Interviewer: A leucine on one of the target's loops is surrounded by binder side chains. What are we looking at?

Designer: A tetratricopeptide TPR_1 repeat-containing protein from Methanobacterium, possibly just one domain, with an 87-residue minibinder. The structures and binding outcomes here are all computed, not measured.

Interviewer: The target sequence is: MSKLSGEWNNEGIEFYENGQYPEALKCYEKALELDKNFVQALNNKGNVLRVLGRYDESLESFDTAILKEPKNAELWVNKGAVYYEMDDYNQAIECYDEALKIEPKNTNALSNKGAALANSGDLDSGMECFNEALKIDPLDVNAHINRDKLKDFMDNTT

The starting binder is: MSDPLYFYARSKREIEREARKAAREFPEEARRAYRRYKEIEEEGGDPGPLIPILYEEARDYMEERGITLYDLVLLAGYAKIKAEEER

Computed backbone of the complex, before any changes:
């Protein structure tokens, strides 16, 4: 029984969940050898490359996925995460804004944009993003945590 | 200049993983969070009060059991995830 591209991708996900990132990457690459247009495998490859600190390769994988599915907001959020880890908050915000053009109520994109704004020093705009995310989803974990941190910082600043 | 704060950007998958881990670590609190979520949902209400409700229920024993406010936020997120999976 031959292994299909979907099976390689699923094996990669299992390695990824176990913290076995080089093994996960090999699985995603095998999946893409069998189907170069496999957007989920491109997305997963981008994520594992980001975790491995191979940022330029990660961005290339996400850009390839976006070319094939330009209205997939998750791809834009994940690309933004690469720039975020590079401390390139301006580029991260641009990616999150593209995700929000596709899905205006994407609280993950809003929360992550708020984090990027706050880390770049725009605390007021960051707070607005967290509050908007919580208005849409009062249980958004990331927005809660970041807003609590920002509020505590602002309350204790002299 | 140093930045005393770091704000986190997490993926949806990372958040779900953390929420499920918290539910496994605190199974009674996870069941309570889900029950409270369902009660609010049945009333047609906004789930915003869930986290304060969980805090009021747990504040007397949180420190003894090693439960943080962060854990309560994760458990509230878990309750929503579980309820959505059952629809």

That leucine is L139, and the binder's helices cover it, while binder residues 5 to 10 form a loop along the target's helices. What happens with Y8->R and I15->L together?

Designer: The binder's Y8 hydrogen-bonds through backbone to target N142 and N146, and I15 rests on target V141. Predicted binding is greatly reduced. The variant has no reliable bound arrangement, and neither substitution can be singled out.

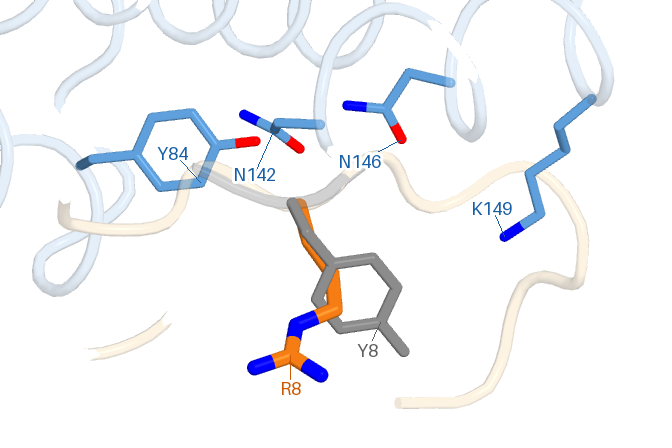
Y8->R near target Y84, N142, N146 and K149, with the old side chain gray, the new one orange and target residues blue. These views use one predicted model apiece and draw its polar contacts as dashes; the text follows the consensus of the predictions, so the two can differ.

Interviewer: What about G77->A, in the binder's fourth helix?

Designer: The glycine only grazes target L139 and V141. Predicted binding is improved, making this the best design so far. Alanine touches them just as lightly, so it may act by steadying the helix. The binder loop also shifts: Y8 gains target I145, R10 takes over its backbone bond to N142 while losing N112, and Y6 leaves N119.

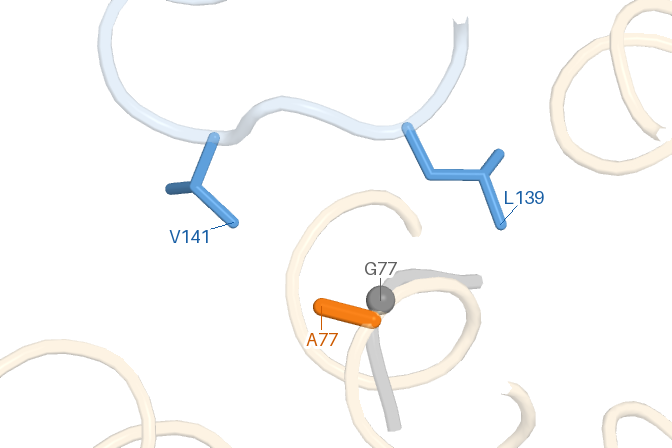
G77->A beside target L139 and V141.

Interviewer: And Y6->T with I51->Y?

Designer: Y6 lies against target Y84 and makes a backbone hydrogen bond with K149. I51, in the third helix, meets target L139 and H144. The pair is predicted to weaken binding severely, leaving no dependable pose. Losing a ring or crowding L139 could each be responsible.

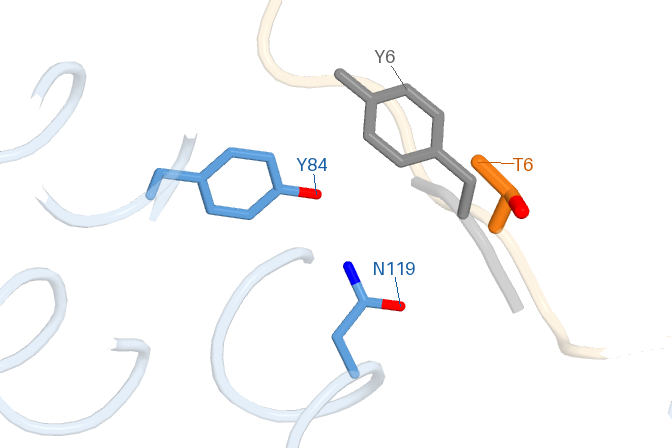
Y6->T near target Y84 and N119.

Interviewer: How about R17->A with A77->Y?

Designer: R17, in the first helix, brushes target Y16, while A77 brushes L139 and V141. Predicted binding is essentially unchanged, so neither is kept. A17 has no lasting contact, and Y77 leans on V141. There seems to be room for a ring, without net benefit in this pairing.

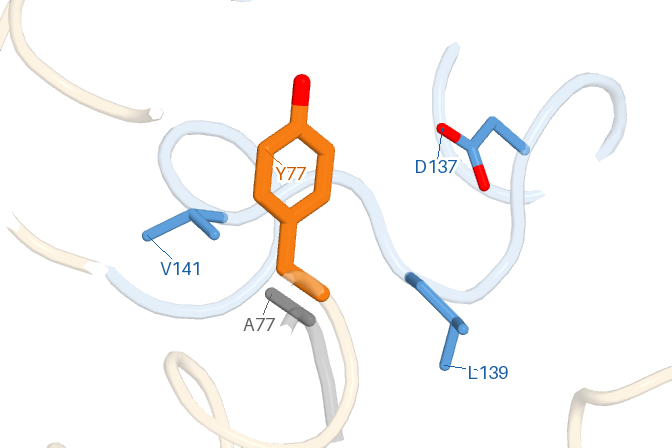
A77->Y near target D137, L139 and V141.

Interviewer: What does R10->K do?

Designer: This loop arginine has backbone hydrogen bonds with target N108 and N142. The variant leaves predicted binding about the same and is set aside. Lysine retains those bonds, plausibly because they need no particular side chain.

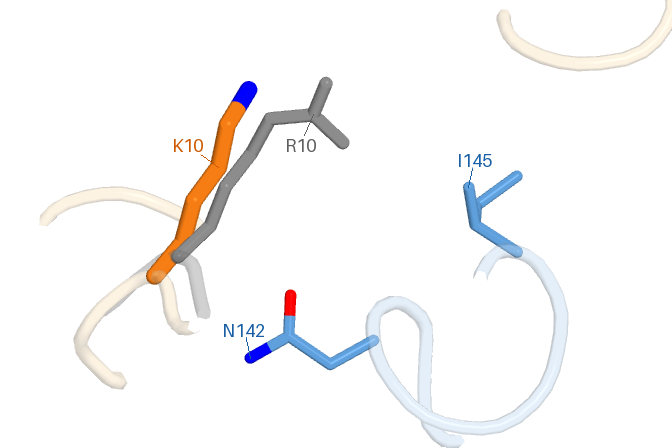
R10->K near target N142 and I145.

Interviewer: And K80->T?

Designer: K80, in the fourth helix, forms a salt bridge with target D137 and lies against L139. Predicted binding is sharply reduced. Threonine still touches L139 but is short and uncharged, so the lost salt bridge is the likely cause.

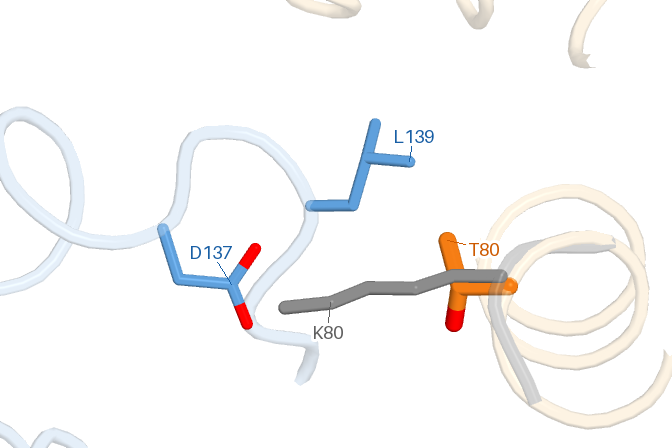
K80->T beside target D137 and L139.

Interviewer: What about L69->K, in the same helix?

Designer: L69 has no consistent contact with the target. The substitution is predicted to strengthen binding and joins A77 in the best design so far. Lysine makes no consistent contact either, though binder I15 now reaches target N142. The contacts don't really explain the gain.

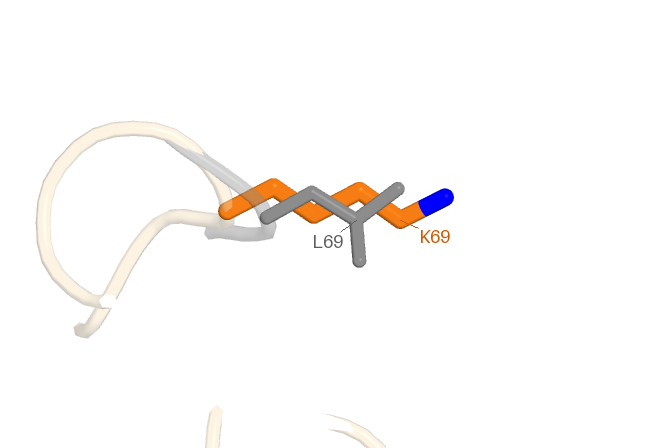
L69->K, with no target residue close enough to draw.

Interviewer: One turn along, what about V73->F?

Designer: The valine sits against target V141, H144 and I145. Predicted binding is effectively unchanged, and valine stays. The ring exchanges V141 for D148, which also forms a salt bridge with binder K69. Those gains and that loss may cancel.

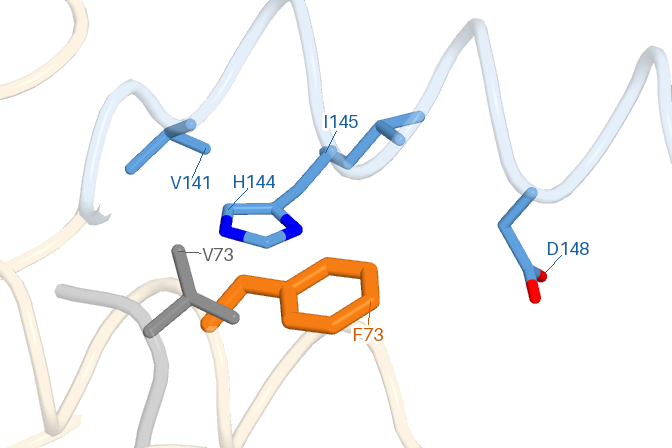
V73->F among target V141, H144, I145 and D148.

Interviewer: And reversing a charge with K69->E?

Designer: In the best design so far, K69 has no stable target partner. Predicted binding holds about level, so lysine remains. Glutamate finds no partner either, and binder I15 loses target N142. Neither that contact nor a positive charge here seems to explain the earlier improvement.

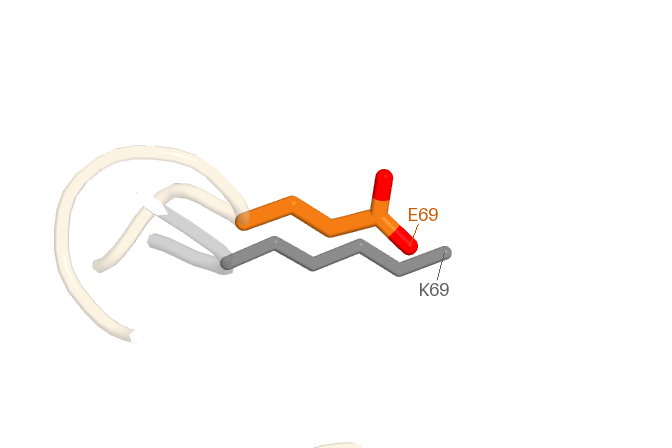
K69->E, with no target residue within drawing range.

Interviewer: What about R17->E?

Designer: The binder's R17 skims the target's Y16 and E17. This leaves predicted binding much as it is and isn't adopted. The new glutamate only skims target E17, probably too lightly for repulsion to matter. Binder Y6 loses target Y84, and I15 loses N142, without evident cost.

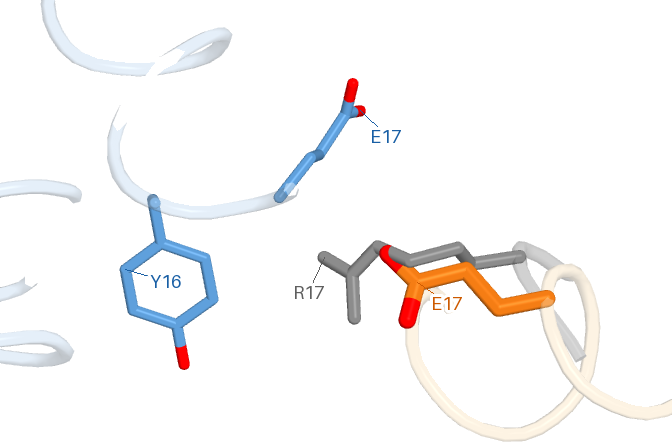
Binder R17->E near target Y16 and E17.

Interviewer: How do I15->V and Y70->F fare together?

Designer: I15 contacts target V141 and N142, and Y70, in the fourth helix, contacts I145. Predicted binding is improved, and both enter the best design so far. V15 keeps only V141, while F70 keeps I145. Trimming a methyl and a hydroxyl may suit these nonpolar partners, but the credit can't be divided.

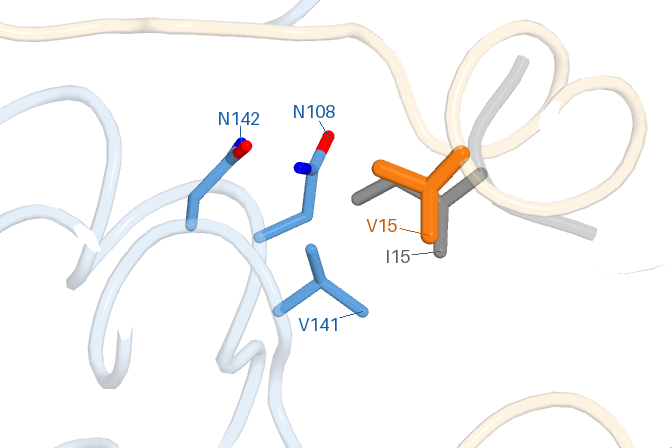
I15->V near target N108, V141 and N142.

Interviewer: What does R10->K do in this background?

Designer: R10 still has its backbone bonds with target N108 and N142. This time predicted binding is reduced. Lysine preserves them, and binder R17 gains a salt bridge with target E17, but binder F7 loses its backbone bond with N119. Arginine may help position the loop in this background.

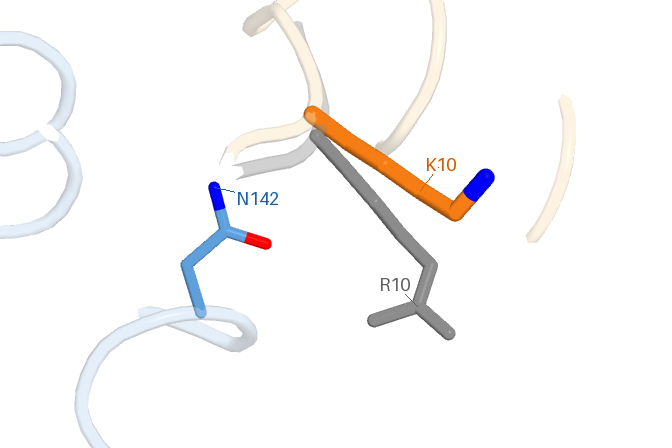
R10->K near target N142.

Interviewer: And F7->Y?

Designer: F7 nestles among target A115, A118, N119, N146, K149 and L150, with backbone bonds to Y84 and N119. Predicted binding is greatly reduced. Tyrosine retains only A115, K149 and the Y84 bond. The pocket probably has neither room nor a partner for the hydroxyl.

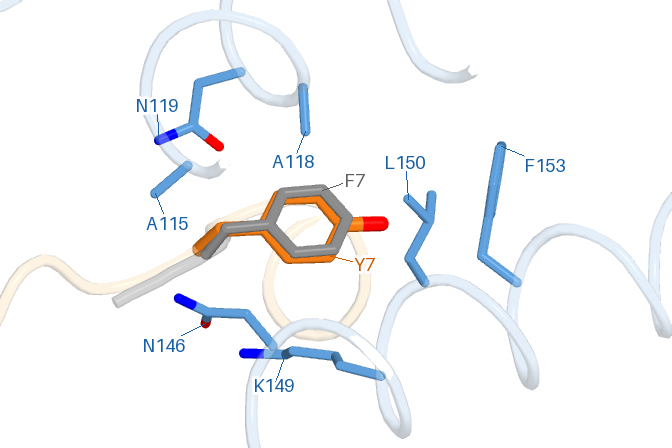
F7->Y among target A115, A118, N119, N146, K149, L150 and F153.

Interviewer: Next door, what about Y6->W?

Designer: Here Y6 lies against target Y84 and N119, with its backbone bond to K149. Tryptophan is predicted to weaken binding. Only the K149 bond survives, and F7 loses its N119 bond, although Y8 gains target V141 and N142. The larger ring may displace the loop.

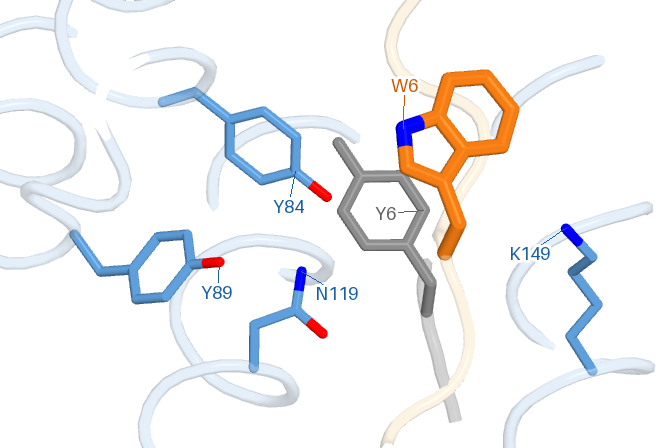
Y6->W near target Y84, Y89, N119 and K149.

Interviewer: What if R10->K comes with R17->N?

Designer: R10 bonds through backbone to target N108 and N142, and R17 lightly touches target Y16 and E17. Predicted binding is reduced. K10 keeps its bonds, N17 just grazes target E17, and binder E14 gains a hydrogen bond to Y16. F7 again loses its N119 bond, so K10 could account for the decline, as it does alone.

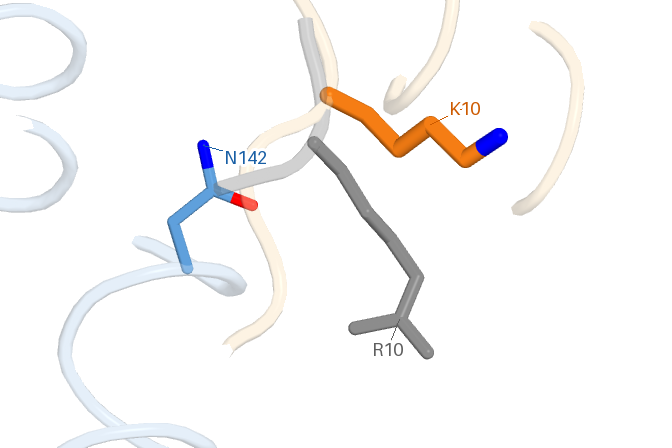
R10->K near target N142.

Interviewer: And V15->N?

Designer: V15 rests on target V141. Asparagine is predicted to weaken binding. It keeps that contact and adds a hydrogen bond with target N142, which perhaps fails to repay the cost of stripping water from an amide beside a nonpolar surface.

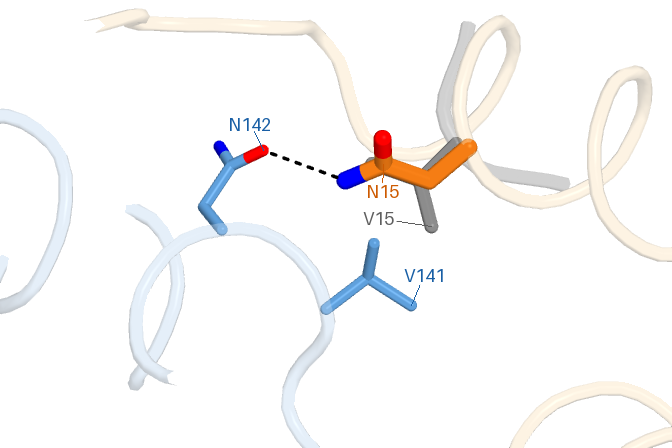
V15->N beside target V141 and N142.

Interviewer: What about Y6->F with I51->L?

Designer: Y6 contacts target Y84, N119 and K149, while I51 contacts L139 and H144. Predicted binding is heavily reduced. F6 keeps only the K149 backbone bond, and L51 only H144. The tyrosine's hydroxyl, the isoleucine's branching, or both may matter.

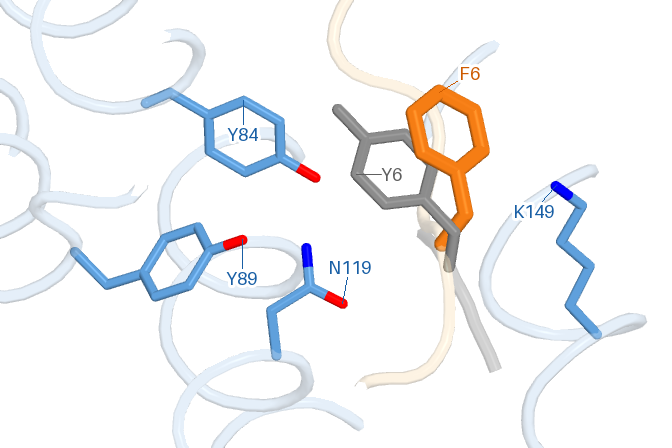
Y6->F near target Y84, Y89, N119 and K149.

Interviewer: Which design comes out best overall?

Designer: The one carrying G77->A, L69->K, I15->V and Y70->F. Its predicted binding is greatly improved over the start, and its interface is modelled with confidence.

Its sequence is: MSDPLYFYARSKREVEREARKAAREFPEEARRAYRRYKEIEEEGGDPGPLIPILYEEARDYMEERGITKFDLVLLAAYAKIKAEEER

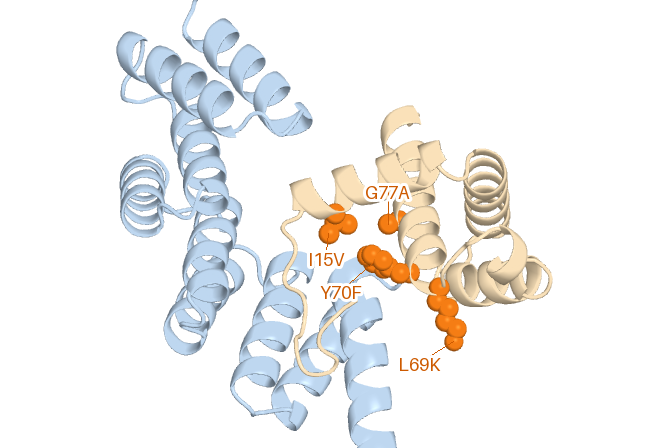
The final complex, with the target pale blue, the binder pale orange and side chains that differ from the start as orange spheres.

Interviewer: So what does this target want from a binder?

Designer: The predictions favor a loop held by backbone hydrogen bonds, with phenylalanine at binder position 7 in the pocket around target A115, A118 and L150. They favor keeping Y6 against target Y84, and R10 in the final background. Binder K80 supplies a long, positive side chain for target D137. Nonpolar side chains cover target L139, V141 and I145, among them binder V15, I51, F70 and V73, though I51 and F70 are never tested alone.

Alanine is favored over glycine at binder position 77, and lysine over leucine at 69, where glutamate does about as well. Position 17 looks tolerant. The predictions argue against a hydroxyl on ring 7, tryptophan at 6, asparagine at 15 and losing the salt bridge at 80. They also counsel caution with the paired changes at 6 and 51, or at 8 and 15.